# An antibody Fv against the helical face of acylphosphatase

The surface of acylphosphatase covered by this antibody Fv consisted mainly of two helices, with adjoining loops and a strand at the edge. It mixed exposed hydrophobic side chains with charged and polar ones. All structures and outcomes described here were computed, and none came from an assay.

Target sequence: MKQAQHFFISGRVQGVGFRWATCNRAIDLQLTGWVRNLSDGRVEVWAEGEALSLAHLAEWLKHGPSTARVEGLSESMVEAKNYKDFREIA

Starting Fv: VH: EVQLVQSGAEVKKPGESLKISCKGSGYTSTSYLTGWVRQMPGKGLEWMGLILLSRDIIEYSPSFQGQVTISADKSITTAYLQWSSLKASDTAMYYCARSPLQNGGKGWSWGQGTLVTVSS VL: DIVMTQTPLSSPVTLGQPASISCRSSQSLFGRFYGNSLSWLQQRPGQPPRLLIYEASNRASGVPDRFSGSGAGTDFTLKISRVEAEDVGVYYCMQTYTSNYTFGGGTKVEIK

In silico complex, binder last:
């Protein structure tokens, strides 16, 4: 069953390859949605797909790439918007 | 040191119920997949399904959907595999296997196995 | 479901000689993040399976360097450069690309 989750990641998470790594991880998990940098220094992720795939993504986001230092992760269940791919957005 | 310890061998008759267990010694609040694998006598390995305790996700292989119940008790870090009515064809070795959720396959570890014998 | 086809079914080998085991998947196991989601397991007689190789080519901790994995996409190989007596057992490939994991049929390695 398709689900959707919305994430905010805080810490040293911009300028460290976070968005690129998130896209690759999400695509491998067959998730759709997007990732972006926020002006307040956080990274925001919207992901849609199977519950187990979302669980894998959420666990990875707690750490991010080795160049990042994740200090916090906020996640919530949301209604799917039926995105067709996974990409970085502005 | 993290270990998977399974419950002991079982000898059962057809129609009886059975619940076998898999306990992880370092298995607390982390996101671990616990899977169950059947190996029939002289045969290969068959994936039965998994449970992710941290999110209460259970998934079954299509061949085993409706045939067994996978469950867990978080308070004692134990996963279970259960039959409501055993058949002679359920005679097999049953393994549990565990992996950290985001590890790329690196961390798979296996229990010692539980031999289940079902005969009249 | 991803079908894993493993050959040969049996590989009798003279002690000290190489062994080579093939595994083919019905679809690509390649991921952008972890590479190929293909593992090799060893099951010695009377023992549970043991992880040998993960991500097609990485040896698990404690695995001797005579074991090597190679391949990508749909075609994978496990090699034992010099078979020792302790290498007797059945070897399985396992895909973890989808959440419905599947195994190859197994290859029995034995000393002839």
């Amino acid at each position: 069953m398709k689900q959707a989750q919305h994430f905010f990641i805080s810490g040293r998470v911009q300028g460290v390859g976070f968005r690129w790594a998130t896209c690759n991880r999400a695509i491998d998990l067959q998730l759709t949605g997007w990732v972006r940098n926020l002006s307040d220094g956080r990274v925001e992720v919207w992901a849609e797909g199977e519950a187990l795939s979302l669980a894998h993504l959420a666990e990875w986001l707690k750490h991010g790439p080795s160049t990042a230092r994740v200090e916090g992760l906020s996640e919530s269940m949301v209604e799917a918007k039926n995105y067709k791919d996974f990409r970085e957005i502005a | 040191e993290v270990q998977l310890v399974q419950s002991g061998a079982e000898v059962k008759k057809p129609g009886e119920s059975l619940k076998i267990s898999c306990k992880g010694s370092g298995y607390t609040s982390t996101s671990y997949l616990t899977g169950w694998v059947r190996q029939m006598p002289g045969k290969g390995l068959e994936w039965m399904g998994l449970i992710l305790l941290s999110r209460d996700i259970i998934e079954y292989s299509p061949s085993f959907q409706g045939q067994v119940t996978i469950s867990a008790d978080k308070s004692i870090t134990t996963a279970y595999l259960q039959w409501s009515s055993l058949k002679a064809s359920d005679t097999a070795m049953y393994y549990c296997a565990r992996s950290p959720l985001q590890n790329g396959g690196k961390g798979w570890s296996w229990g010692q196995g539980t031999l289940v014998t079902v005969s009249s | 479901d991803i079908v894993m086809t493993q050959t040969p079914l049996s590989s009798p080998v003279t002690l000290g000689q190489p062994a080579s085991i093939s595994c083919r998947s019905s679809q690509s196991l390649f991921g952008r993040f972890y590479g190929n989601s293909l593992s090799w397991l060893q099951q010695r007689p009377g023992q549970p399976p043991r992880l040998l190789i993960y991500e097609a080519s990485n040896r698990a901790s404690g695995v001797p360097d005579r074991f090597s994995g190679s391949g990508a996409g749909t075609d994978f190989t496990l090699k034992i450069s010099r078979v020792e007596a302790e290498d007797v057992g059945v070897y399985y490939c396992m895909q973890t690309y989808t959440s419905n994991y599947t195994f190859g049929g197994g290859t029995k390695v034995e000393i002839k």

Numbering is sequential along each chain, and residues called heavy or light belong to the antibody.

At the start, light Arg32, Phe33 and Tyr34 in CDR-L1 lay along the target helix bearing Asn24, Arg25 and Asp28. The heavy chain covered the target's other helix, from Ala51 to Glu59, and heavy Arg55 formed a salt bridge with target Glu75 on the strand. Each step modified the best design so far, the incumbent, and was compared with it.

## Step 1: heavy Arg55 to His and Ile57 to Leu

Predicted binding was weaker with these CDR-H2 substitutions. Heavy His55 still touched target Ala55 but lacked the salt bridge to Glu75, while heavy Leu57 reached target Leu52 as heavy Leu50 and Glu59 left it. Losing the charge pair to a shorter, largely neutral histidine was one plausible cost.

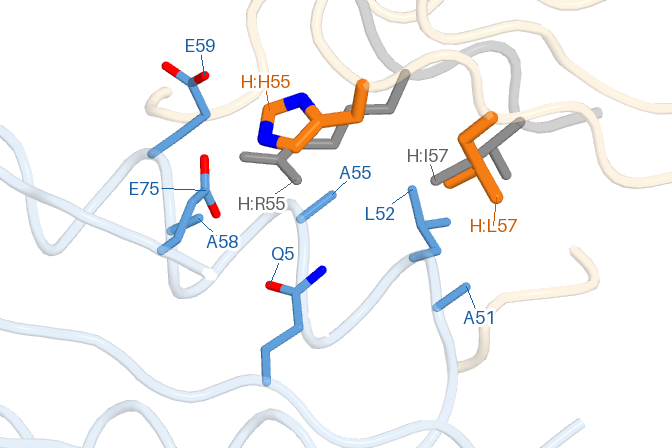
Heavy Arg55 to His and Ile57 to Leu near target Ala51, Leu52, Ala55 and Glu75, with old side chains gray, new ones orange and target residues blue. These views use one predicted model apiece and draw its polar contacts as dashes; the text follows the consensus of the predictions, so the two can differ.

## Step 2: heavy Glu59 to Phe; light Arg32 to Tyr and Phe33 to His

These substitutions were predicted to be tolerated, scoring about level with the incumbent, which stayed. Heavy Phe59 in CDR-H2 gave up the contact with target Leu52, and light His33 lost target Asn24 and Trp60. Both light residues kept their backbone hydrogen bonds to target Asp28. New hydrogen bonds elsewhere, to target Arg25 and Glu50, may have offset the losses.

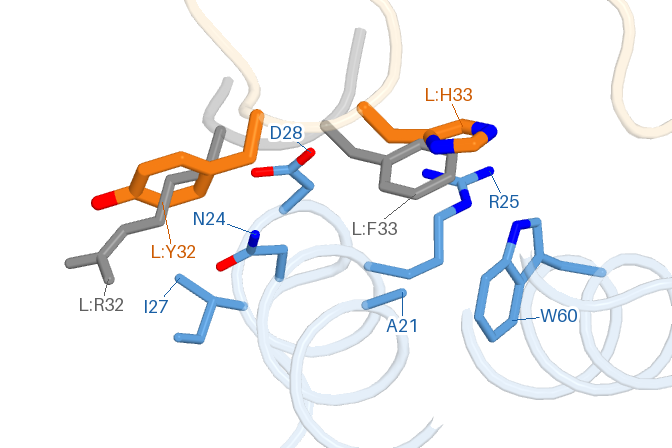
Light Arg32 to Tyr and Phe33 to His beside target Asn24, Arg25, Asp28 and Trp60.

## Step 3: light Gly31 to His, Arg32 to Tyr and Phe33 to Gln

This CDR-L1 variant scored below the incumbent. Light His31 gained a hydrogen bond to the backbone of target Asp28, but light Tyr32 lost target Ile27, and light Gln33 lost the phenyl ring's packing against target Asn24, Arg25 and Trp60. A flexible amide may have been a poor replacement for a flat ring.

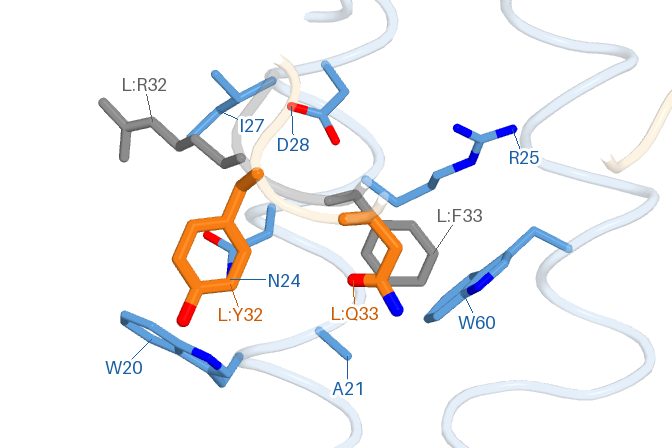
Light Arg32 to Tyr and Phe33 to Gln with target Asn24, Arg25, Ile27 and Asp28.

## Step 4: heavy Leu101 to Ile; light Gly31 to Tyr and Arg32 to Ser

Predicted affinity decreased sharply. Heavy Ile101 in CDR-H3 preserved leucine's contacts with target Ala55, His56 and Glu59. Light Tyr31 rested on target Asp28, and the short light Ser32 hydrogen-bonded to it but no longer reached target Asn24 or Ile27. These modest changes did not account for so large a decline.

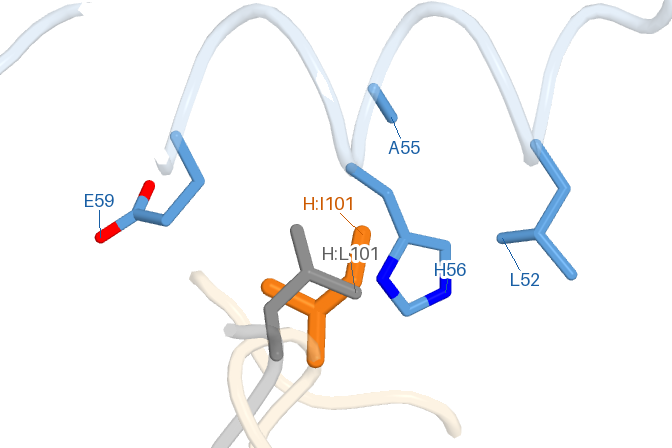
Heavy Leu101 to Ile among target Leu52, Ala55, His56 and Glu59.

## Step 5: heavy Gln102 to Pro; light Tyr34 to Phe

The pair made a poorer predicted binder. Both residues touched more of the target, with heavy Pro102 adding target Trp60 and light Phe34 adding target Asp28 and Leu29. However, heavy Leu101 lost its backbone hydrogen bond to target His56. Proline restricts the backbone and may have strained CDR-H3, although its effect was not isolated.

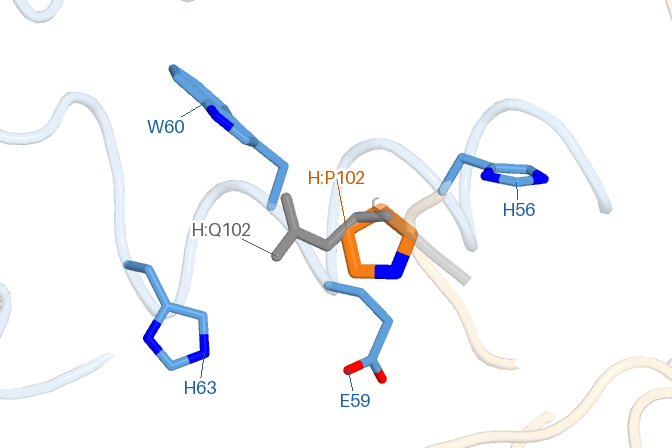
Heavy Gln102 to Pro near target His56, Glu59 and Trp60.

## Step 6: heavy Ser31 to Asn and Gln102 to Ser

Predicted binding was essentially unchanged, and neither substitution was kept. Heavy Asn31 in CDR-H1 hydrogen-bonded to target Glu59 as serine had, and heavy Ser102 still lay against that glutamate. The long glutamine side chain thus seemed dispensable.

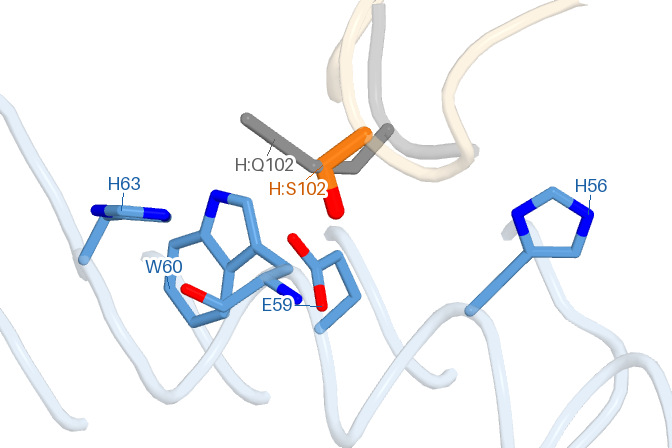
Heavy Gln102 to Ser near target His56 and Glu59.

## Step 7: light Gly31 to Arg

Predicted affinity increased, making this design the incumbent. Glycine had only grazed target Asp28, whereas arginine packed against it and hydrogen-bonded to its backbone. Elsewhere, heavy Arg55 gained a hydrogen bond to target Gln5, while some heavy-chain contacts with target Leu52 and His56 disappeared.

As the only substitution, light Arg31 earned the credit. Histidine had made similar contacts in step 3, so either the accompanying substitutions masked a benefit there, or arginine's positive charge mattered beside the aspartate.

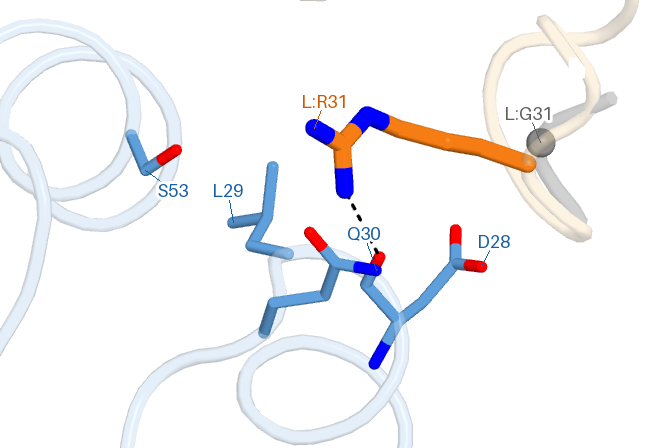
Light Gly31 to Arg beside target Asp28, Leu29 and Gln30, with the old binder laid onto the new pose.

## Step 8: heavy Leu101 to Ile and Gln102 to Pro; light Tyr34 to Phe

Together these were predicted to be damaging. Heavy Ile101 lost target Ala55, and heavy Pro102 could not donate the hydrogen bond that glutamine now made to the backbone of target His56. Light Phe34 added target Arg25. A β-branched residue next to proline may have left CDR-H3 less able to fit the helix.

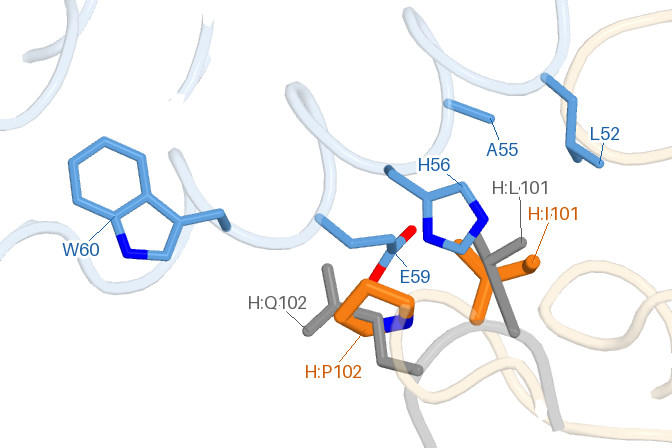
Heavy Leu101 to Ile and Gln102 to Pro facing target Ala55, His56 and Glu59.

## Step 9: heavy Gln102 to Phe; light Phe33 to Tyr and Ser99 to Met

The design scored below the incumbent. Heavy Phe102 reached target His63 but gave up the hydrogen bond to target His56, a residue that light Met99 in CDR-L3 now touched. Light Tyr33 lost target Asn24. The added bulk apparently did not repay the lost interactions.

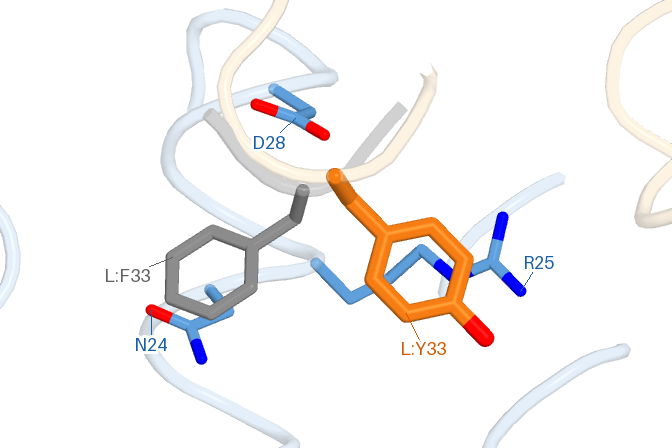
Light Phe33 to Tyr with target Asn24, Arg25 and Asp28, the old binder superimposed on the new pose.

## Step 10: heavy Glu59 to Phe; light Tyr97 to Asp and Ser99 to Val

Modelled binding weakened. Light Asp97 in CDR-L3 lost tyrosine's hydrogen bond to target Gln30, heavy Phe59 found no stable partner, and light Val99 simply stayed on target Leu52. Light Arg31 also lost its bond to the target Asp28 backbone. A short, acidic side chain may have suited this already acidic region poorly.

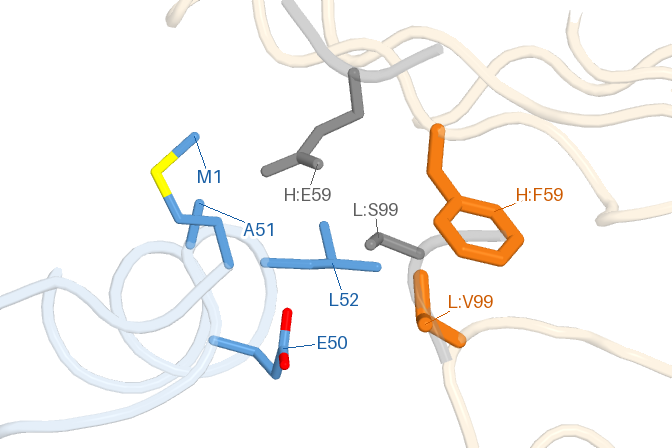
Light Ser99 to Val and heavy Glu59 to Phe around target Glu50, Ala51 and Leu52.

## Step 11: heavy Leu33 to Ile; light Tyr97 to Phe

This was a better predicted binder, and both substitutions were carried forward. Light Phe97 packed against target Gln30 in place of the hydrogen bond, suggesting that the ring sufficed without its hydroxyl. Heavy Ile33 in CDR-H1 drew back from target Leu52 as heavy Leu50 met it, and light Ser99 gained a backbone hydrogen bond to target Glu50. Neither substitution could be credited alone.

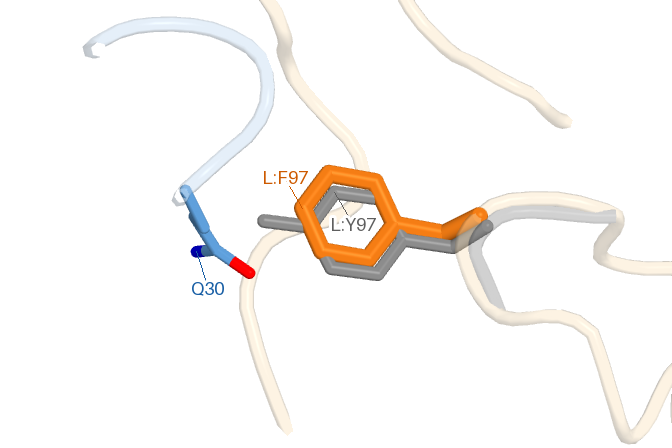
Light Tyr97 to Phe beside target Gln30.

## Step 12: heavy Arg55 to Lys; light Tyr34 to Phe

Computed affinity decreased. Heavy Lys55 preserved the salt bridge to target Glu75 but lost target Gln5 and Ala55, so charge alone did not reproduce arginine's contacts. Light Phe34 exchanged target Arg25 for His56, and light Phe97 came away from target Gln30. Either chain could have been responsible.

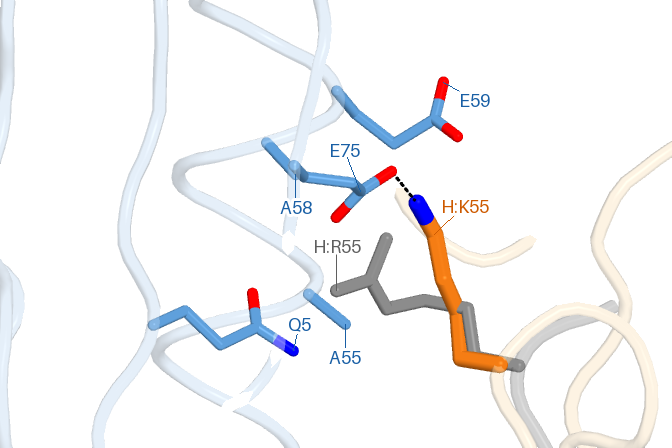
Heavy Arg55 to Lys near target Gln5, Ala55 and Glu75.

## Step 13: heavy Gln102 to Leu; light Phe33 to Tyr

Predicted binding was weaker than the incumbent's. Heavy Leu102 kept target Glu59 and added His56, while light Tyr33 retained all of phenylalanine's partners. The contacts did not explain the result.

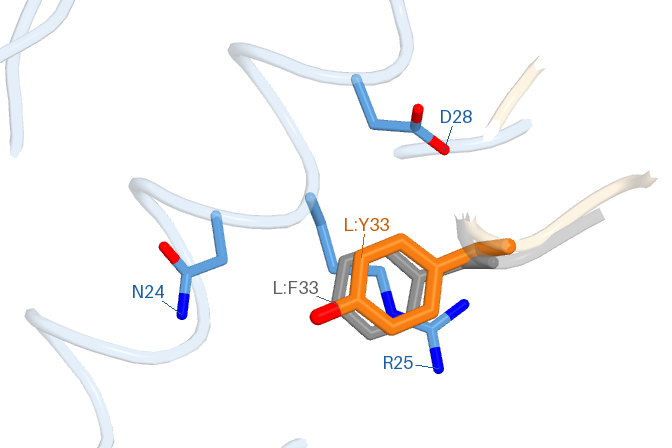
Light Phe33 to Tyr against target Asn24, Arg25 and Asp28.

## Step 14: heavy Ser31 to Thr; light Phe97 to Thr

The two threonines were predicted to be damaging. Heavy Thr31, like serine, only brushed target Glu59, but light Thr97 no longer reached target Gln30. Heavy Leu50 and Ile57 also left target Leu52. As in step 10, removing the ring at light position 97 was a plausible cost.

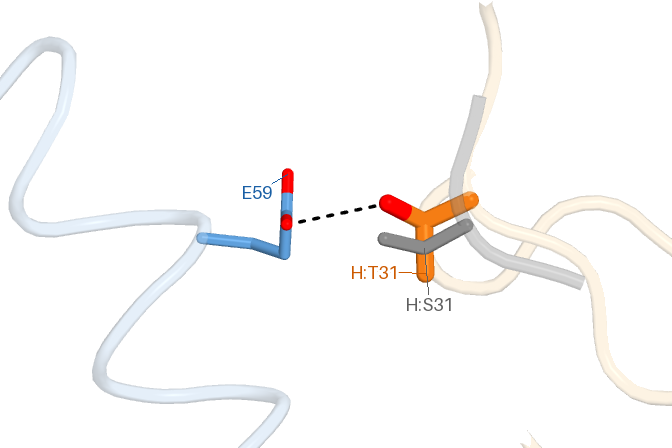
Heavy Ser31 to Thr near target Glu59.

## Step 15: heavy Arg55 to Tyr and Gln102 to Ser; light Ser37 to Trp

The combination scored above the incumbent and replaced it. Heavy Tyr55 gave up target Gln5 and Glu75 to lie along target Ala55, Ala58 and Glu59, hydrogen-bonding to the last. Small alanines leave room for a ring to approach a helix closely.

In CDR-L1, light Trp37 reached target His56, where serine had made no lasting contact. Heavy Ser102 left the interface, while heavy Ile33 and light Tyr101 closed onto target Leu52. The new aromatic packing probably outweighed the lost salt bridge, though the individual contributions were not separated.

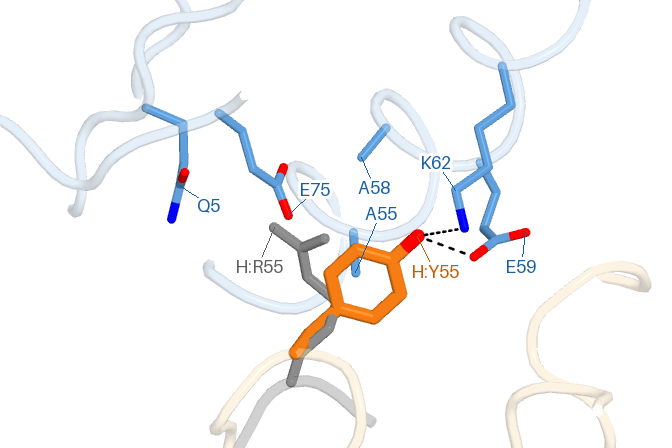
Heavy Arg55 to Tyr with target Ala55, Ala58, Glu59 and Glu75.

## Step 16: heavy Ser31 to Asp, Ile33 to Thr and Tyr55 to Gly

Predicted binding became far weaker. Heavy Gly55 retained none of tyrosine's contacts, heavy Thr33 set a more polar side chain against target Leu52, and heavy Asp31 lost touch with target Glu59. The missing ring was a likely cause, perhaps compounded by repulsion between the two carboxylates.

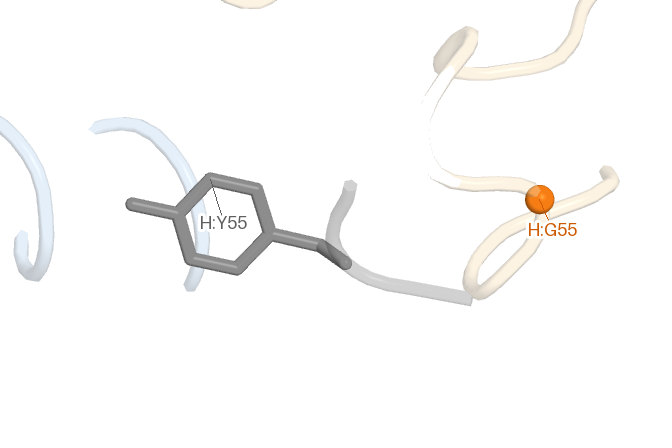
Heavy Tyr55 to Gly, with the old binder laid onto the new pose and no target residue near enough to draw.

## Step 17: heavy Glu59 to Met; light Arg31 to Ile and Arg32 to Tyr

The result was a much poorer predicted binder. Heavy Met59 gained target Leu52, but light Ile31 lost both target Leu29 and the hydrogen bond to the target Asp28 backbone. Light Trp37 also left target His56. Light Tyr32 kept its backbone bond and had been tolerated in step 2, so suspicion fell on losing light Arg31, or on removing both positive charges beside the aspartate.

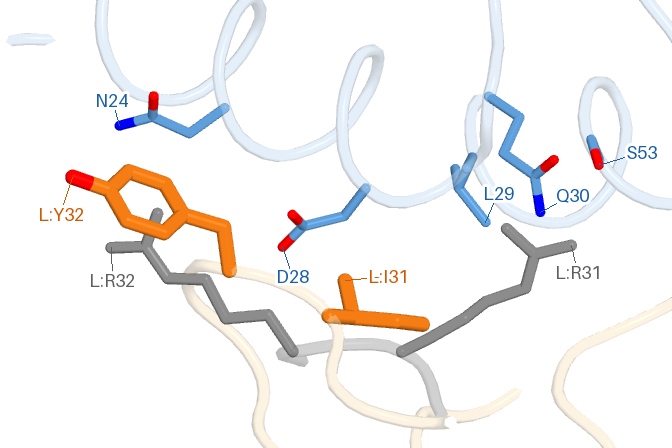
Light Arg31 to Ile and Arg32 to Tyr around target Asn24, Asp28 and Leu29.

## Step 18: heavy Tyr55 to Lys and Ile57 to Asp; light Phe33 to Ile

Predicted affinity decreased greatly. Heavy Lys55 restored the salt bridge to target Glu75 but abandoned the helix, and charged heavy Asp57 lost the hydrophobic contact with target Ala51 and Leu52. Light Ile33 no longer packed against target Asn24 or Asp28. Poorer coverage of both helices probably explained the decline.

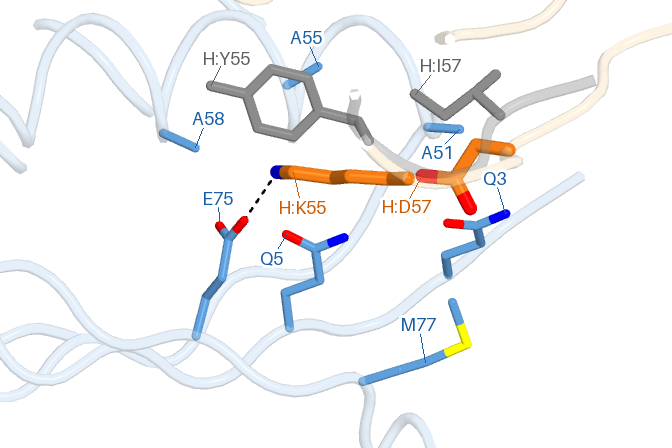
Heavy Tyr55 to Lys and Ile57 to Asp near target Ala51, Ala55, Ala58 and Glu75.

## The final design

The step 15 design was the best overall and a far better predicted binder than the start. It carried light Arg31 from step 7, heavy Ile33 and light Phe97 from step 11, and heavy Tyr55, heavy Ser102 and light Trp37 from step 15. Its interface was modelled with confidence.

Final Fv: VH: EVQLVQSGAEVKKPGESLKISCKGSGYTSTSYITGWVRQMPGKGLEWMGLILLSYDIIEYSPSFQGQVTISADKSITTAYLQWSSLKASDTAMYYCARSPLSNGGKGWSWGQGTLVTVSS VL: DIVMTQTPLSSPVTLGQPASISCRSSQSLFRRFYGNWLSWLQQRPGQPPRLLIYEASNRASGVPDRFSGSGAGTDFTLKISRVEAEDVGVYYCMQTFTSNYTFGGGTKVEIK

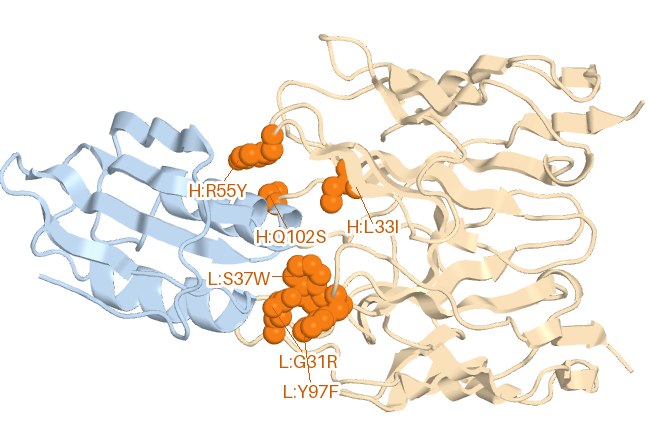
The final complex, with the target pale blue, the binder pale orange and side chains that differ from the start as orange spheres.

## What this target wanted from a binder

Around target Asp28, the predictions favored arginine at light position 31, the only substitution tested alone, alongside backbone hydrogen bonds from light positions 32 and 33. Aromatic side chains covered the neighboring surface: light Phe33 on target Asn24 and Arg25, light Tyr34 on target Arg25 and Leu29, and light Phe97 on target Gln30.

On the other helix, they favored hydrophobic packing. Heavy Ile33, Leu50 and Ile57 surrounded target Leu52 together with light Ser99 and Tyr101. Heavy Leu101 and light Trp37 met target His56, while heavy Tyr55 offered a ring to target Ala55 and Ala58 and a hydrogen bond to target Glu59. Serine sufficed at heavy position 102.

The predictions disfavored designs with His, Lys or Gly at heavy position 55, Asp at heavy 57, Ile at heavy 101, or Pro, Leu or Phe at heavy 102. The same held for Gln, Ile or Tyr at light 33, Phe at light 34, and loss of light Arg31 or the ring at light 97. Each of these came with other substitutions, so they were grounds for caution and not isolated effects.